The target is the bacterial addiction module toxin RelE: MTKVIYYITSSGDNPFDKFLDSLSEQQQRKILRILTNIKVYGLTTAIPHIKKLIGTPFWEIRILGQDNIRVFYAVLLKDSILVIHGFTKKSQKTPFREIKTAMDRLNDWLDK

The starting antibody Fv, numbered sequentially along each chain: VH: EVQLVQSGAEVKKPGSSVKVSCKASGGTFRNYAISWVRQAPGQGLEWMGGIIHIDGDINYAQKFQGRVTITADESTSTAYMELSSLRSEDTAVYYCARADPDFPFDLDSWGQGTLVTVSS VL: NFMLTQPHSVSESPGKTVTISCTRSSGNIGHNFVYWYQQRPGSAPTTVIYRNTERPSGVPDRFSGSIDSSSNSASLTISGLKTEDEADYYCQSGKLRPFIIVFGGGTKLTVL

All structures and binding outcomes described here are computed predictions, not measurements.

Heavy-chain D102 contacts target R29 and R33, while light-chain H31 touches target D21, S22, L23, E25 and Q28. How does a mutant with D102→E and H31→Y fare?

Result: It ranks far worse than the start, which is kept. No reliable binding pose emerges, and either enlarged side chain could be responsible.

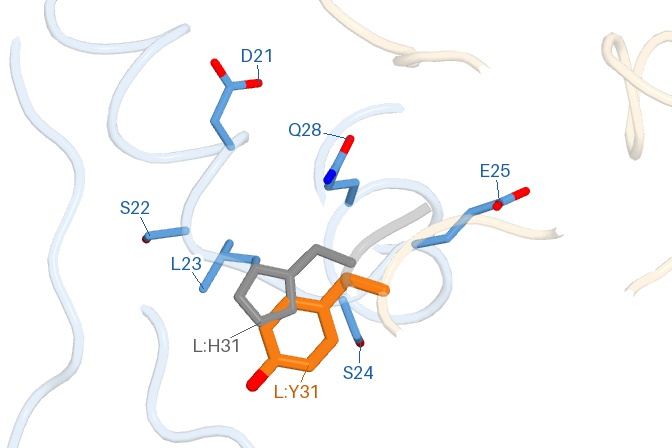
Light-chain H31→Y near target D21, L23, E25 and Q28, with the old side chain gray, the new one orange and target residues blue. Only one of the repeated predictions is pictured each time, with dashes for its possible hydrogen bonds; a bond that most other predictions lack is treated as absent in the text.

Light-chain H31 lies against target S22 and L23. Light-chain K95 and R97 form salt bridges with target D21 and D17, respectively. What follows from H31→N, K95→R and R97→S?

Result: The calculation strongly disfavors this mutant and cannot place it with confidence, so the start stays. Serine cannot replace arginine's salt bridge, one plausible cause among three swaps.

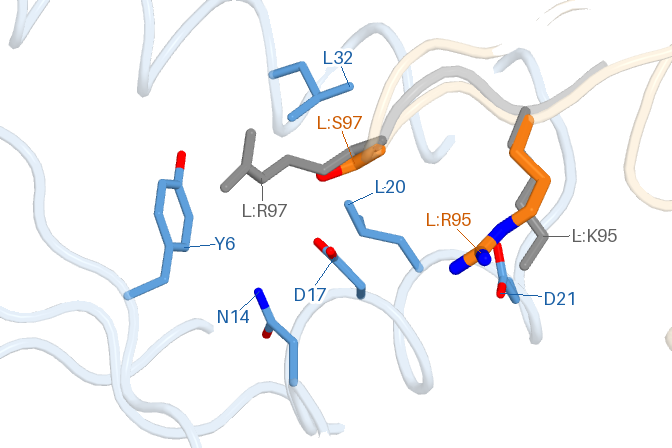
Light-chain R97→S and K95→R, overlaid on the earlier pose near target Y6, D17 and D21.

Heavy-chain P104, in CDR-H3, has no lasting contact with the target. What does P104→Y do?

Result: It ranks better and becomes the best design so far. The tyrosine only grazes target R29, while heavy-chain D55 gains a salt bridge to target K39. The benefit may be indirect, through a change in loop shape.

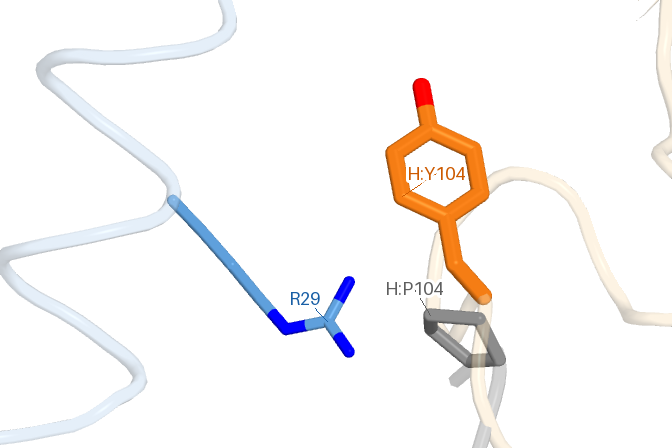
Heavy-chain P104→Y beside target R29.

Heavy-chain D55 pairs with target K39, and heavy-chain F103 rests on target R29. Light-chain R97 spans target Y6, D17, L20 and L32. How do D55→N, F103→D and R97→S rank together?

Result: Far worse, with no dependable pose, and none is kept. Removing two charge partners and an aromatic surface probably costs too much, though the shares cannot be separated.

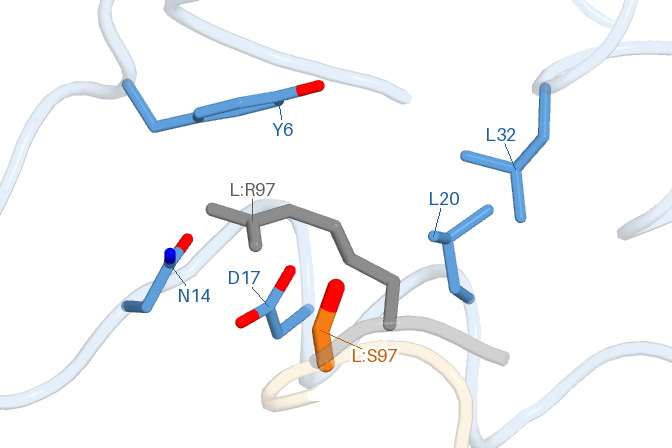
Light-chain R97→S, overlaid on the earlier pose near target Y6, D17, L20 and L32.

Heavy-chain P101 makes no stable target contact. Light-chain F33 lies against target E25 and shares a backbone hydrogen bond with it. What happens with P101→Y and F33→Y?

Result: The pair is favored by the calculation and carried forward. Heavy-chain Y101 settles against target T36, and light-chain Y33 keeps the E25 contacts while adding a hydrogen bond to target Q26. Either tyrosine could supply the gain.

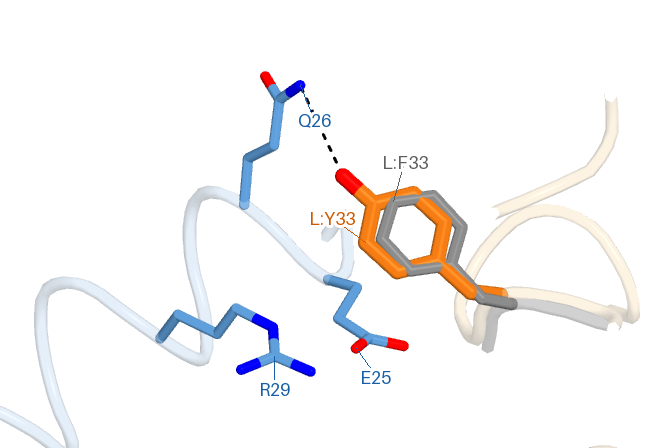
Light-chain F33→Y with target E25, Q26 and R29.

Light-chain H31 leans on target S22 and L23 and makes backbone-mediated hydrogen bonds with D21, E25 and Q28. What does H31→N do alone?

Result: The ranking is about the same, so histidine stays. Asparagine preserves the hydrogen bonds but loses the S22 contact, while light-chain N32 gains bonds to target E25 and Q28. A compact polar side chain seems sufficient.

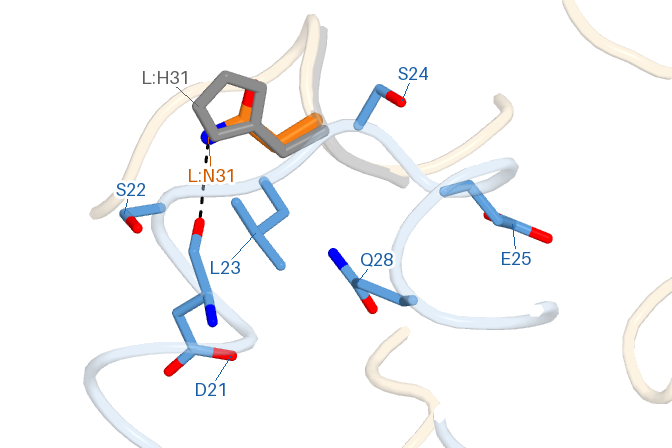
Light-chain H31→N near target D21, S22, L23, E25 and Q28.

Heavy-chain F103 now brushes target R29, light-chain P98 brushes target D17, and light-chain H31 holds its hydrogen bonds around target E25. How does a mutant with F103→Y, H31→Y and P98→W compare?

Result: It ranks far worse, yields no trustworthy pose and is dropped. Both mutants containing light-chain H31→Y have fared this way, suggesting crowding by the larger ring, though neither isolates it.

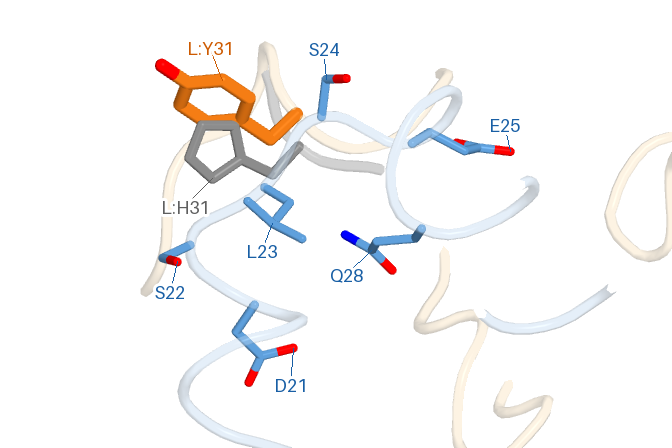
Light-chain H31→Y beside target D21 through E25 and Q28.

Heavy-chain Y104 makes only glancing contact with target R29 and T36. What is the effect of Y104→P?

Result: The mutant ranks worse, and tyrosine stays. Proline has no lasting contact, and heavy-chain Y101 leaves target T36, although other contacts form, including heavy-chain F103 against target R29. In this version of the loop, Y104 may help position its neighbors.

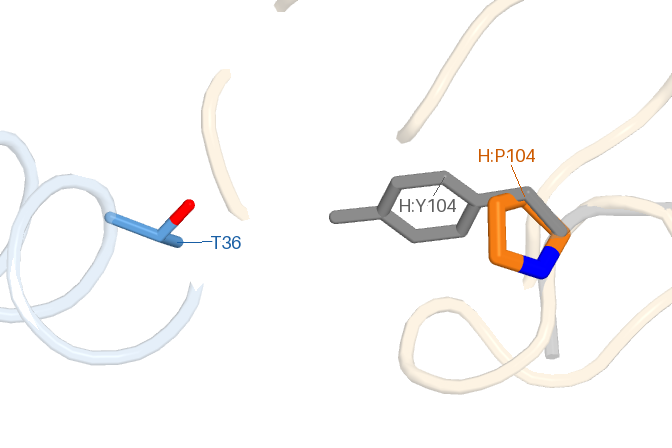
Heavy-chain Y104→P near target T36.

Light-chain Y33 rests against target E25 and hydrogen-bonds to Q26. How does Y33→K fare?

Result: It is strongly disfavored and set aside. Lysine keeps the E25 contacts but forms no salt bridge and loses the Q26 bond, and light-chain R97 loses its packing against target D17. A flat ring appears to suit this spot better than a flexible positive side chain, despite the nearby acid.

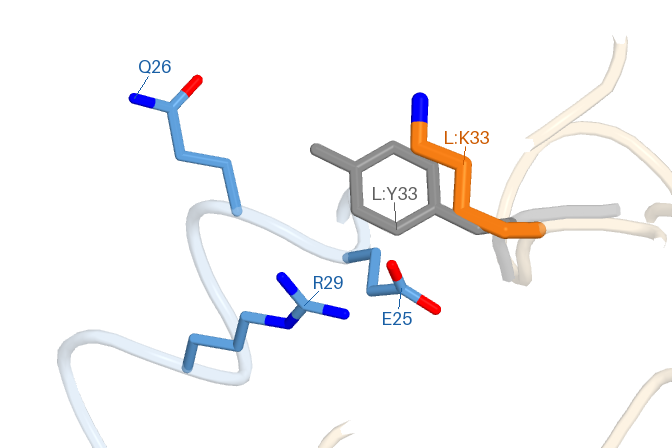
Light-chain Y33→K with target E25, Q26 and R29.

Heavy-chain D102 has a salt bridge to target R33 and a backbone hydrogen bond with R29. What comes of D102→E?

Result: The ranking hardly moves, and aspartate is retained. Glutamate makes both contacts, though light-chain R97 loses packing against target D17. Either acid apparently serves, which points suspicion toward light-chain H31→Y in the first mutant.

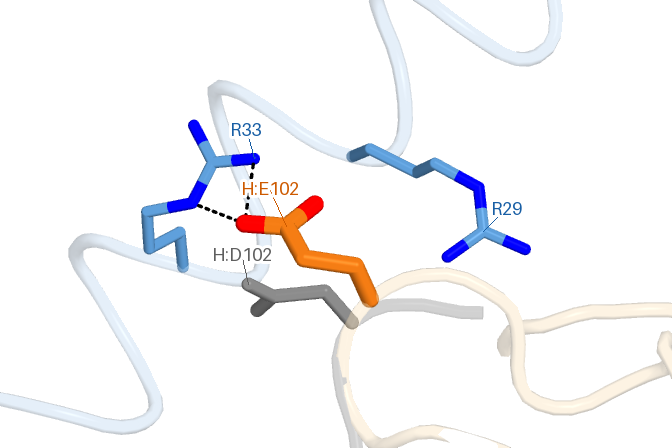
Heavy-chain D102→E with target R29 and R33.

Heavy-chain D55 forms a salt bridge with target K39, and heavy-chain Y101 lies on target T36. What about D55→E with Y101→S?

Result: This mutant ranks far worse than the best design so far and is discarded, its pose uncertain. The longer acid may fit poorly, or serine may leave a gap where the ring sat.

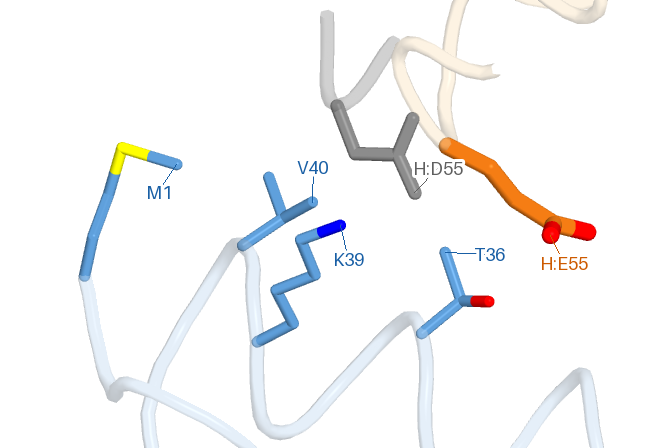
Heavy-chain D55→E near target M1, T36, K39 and V40.

Heavy-chain D102 pairs with target R33, while light-chain L96 nestles among target E25, R29 and L32. How do D102→K and L96→W rank?

Result: The calculation strongly disfavors them and settles on no pose, so neither is kept. Lysine would face two target arginines, and tryptophan may be too bulky for the leucine's place. Either could account for the drop.

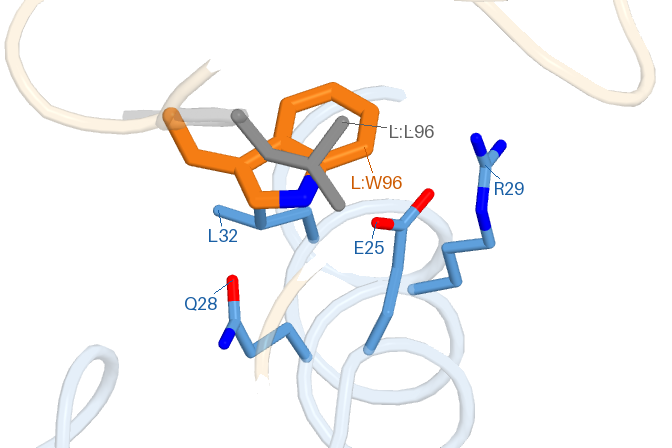
Light-chain L96→W, overlaid on the earlier pose near target E25, Q28, R29 and L32.

Heavy-chain Y104 grazes target R29 and T36, heavy-chain F105 grazes target E25, and light-chain H31 bonds with target D21, E25 and Q28. What happens with Y104→P, F105→L and H31→N?

Result: The mutant ranks better and becomes the best design so far. Heavy-chain P104 has no stable contact and L105 only skims target E25. Light-chain N31 bonds to the backbone of target L23 in place of D21. Heavy-chain D102 gains a salt bridge to target R29 and F103 settles against that arginine, while Y101 leaves target T36.

Alone, Y104→P ranked worse and H31→N was neutral, so the gain may come from F105→L or from the combination.

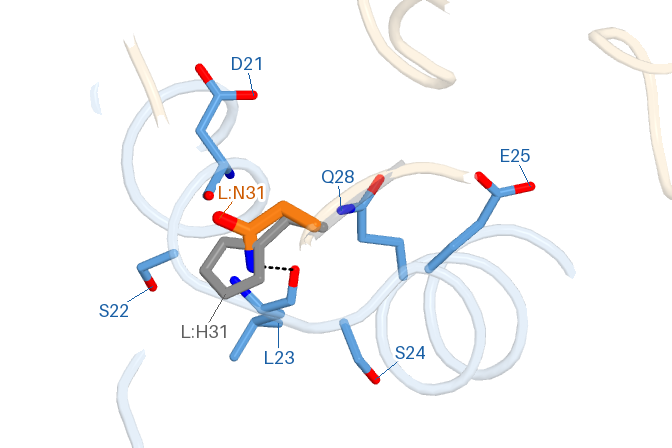
Light-chain H31→N among target D21, L23, E25 and Q28.

Light-chain Y33 now contacts only target E25. What does Y33→F do?

Result: It ranks worse, so tyrosine remains. Phenylalanine keeps the same packing and backbone hydrogen bond. The hydroxyl seems to matter, but the contacts do not show why.

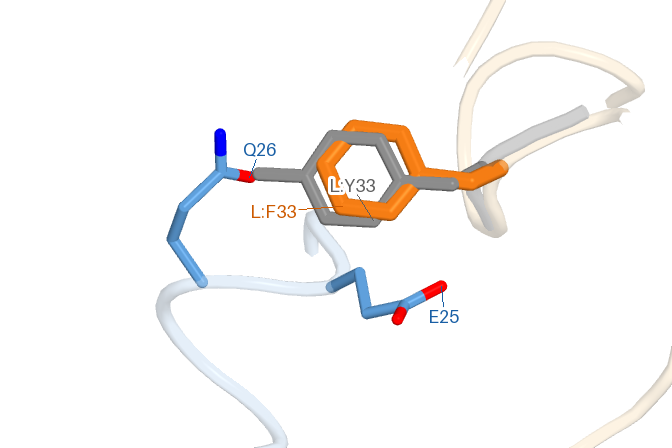
Light-chain Y33→F beside target E25 and Q26.

Heavy-chain F103 lies against target R29, and light-chain Y33 against target E25. How does F103→Y with Y33→K compare?

Result: The pair is disfavored and not adopted. Both positions keep their contacts, and heavy-chain Y103 adds a hydrogen bond to target R29. Light-chain N31 shifts its bond from target L23 to D21, and light-chain N32 loses its bond to target Q28. Lysine is the likelier liability, given its earlier result alone.

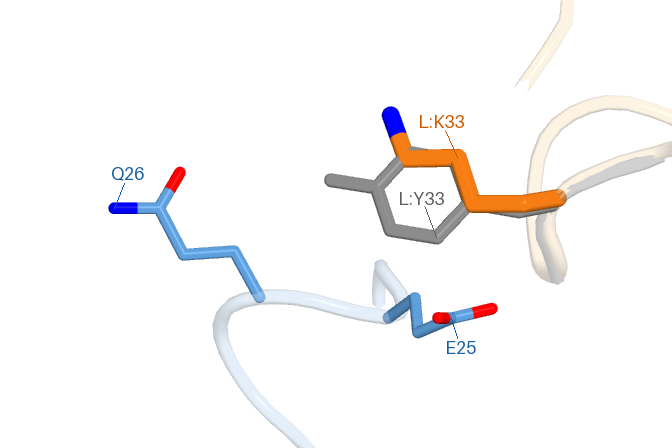
Light-chain Y33→K beside target E25 and Q26.

Heavy-chain Y101 now lacks a lasting target contact, and light-chain L96 touches target E25, R29 and L32. What follows from Y101→F and L96→V?

Result: The mutant ranks far worse and is dropped. Heavy-chain F101 also lacks a stable contact, valine no longer reaches target R29, and light-chain N32 loses its bond to target Q28. Valine may underfill the site, though the missing tyrosine hydroxyl could also contribute.

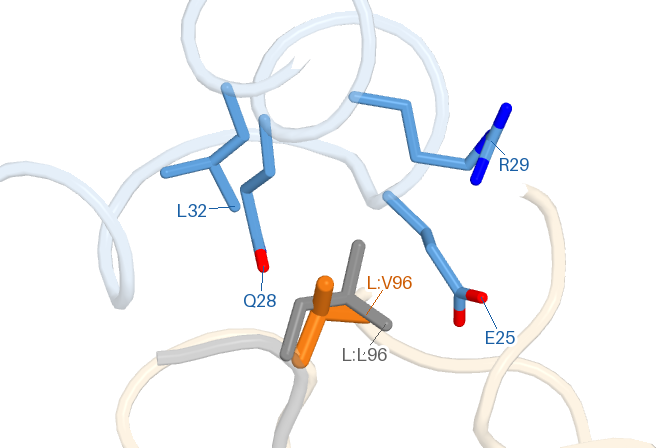
Light-chain L96→V with target E25, Q28, R29 and L32.

Heavy-chain F103 and light-chain L96 both press against target R29. How do F103→Q and L96→R fare?

Result: They are strongly disfavored, with no reliable pose, and the best design so far stands. Polar side chains replace two hydrophobic ones, probably weakening the packing and bringing a like charge close to target R29.

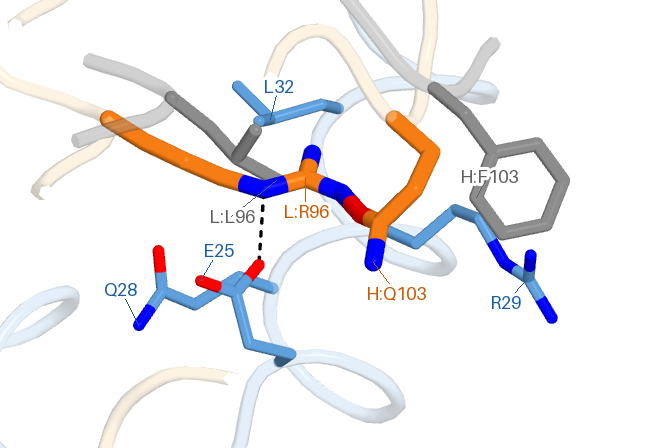
Light-chain L96→R and heavy-chain F103→Q near target E25, Q28, R29 and L32.

The best design overall carries heavy-chain P101→Y and F105→L with light-chain H31→N and F33→Y. It ranks far better than the start, and its interface is predicted with confidence.

Its sequence: VH: EVQLVQSGAEVKKPGSSVKVSCKASGGTFRNYAISWVRQAPGQGLEWMGGIIHIDGDINYAQKFQGRVTITADESTSTAYMELSSLRSEDTAVYYCARADYDFPLDLDSWGQGTLVTVSS VL: NFMLTQPHSVSESPGKTVTISCTRSSGNIGNNYVYWYQQRPGSAPTTVIYRNTERPSGVPDRFSGSIDSSSNSASLTISGLKTEDEADYYCQSGKLRPFIIVFGGGTKLTVL

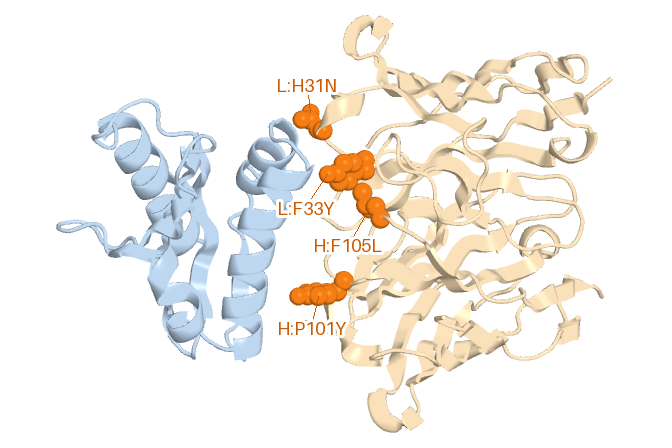
The final complex, with the target pale blue, the binder pale orange and side chains that differ from the start as orange spheres.

The predictions favor a binder that matches the charges along the target's helices. Light-chain K95 and R97 meet target D21 and D17, with the arginine also lying across target Y6, L20 and L32. An acid at heavy-chain 102 faces target R29 and R33, and heavy-chain D55 sits against target K39. Between these, the favored design packs light-chain L96 and heavy-chain F103 around target R29, sets light-chain Y33 against target E25, and uses compact polar residues at light-chain 31 and 32 for hydrogen bonds. The preference at heavy-chain 104 appears to depend on the accompanying swaps.

The clearest things to avoid are lysine and, less severely, phenylalanine at light-chain 33. Evidence from combined swaps also argues against tyrosine at light-chain 31, serine at light-chain 97, a smaller, bulkier or charged residue at light-chain 96, lysine at heavy-chain 102, and loss of the ring at heavy-chain 103.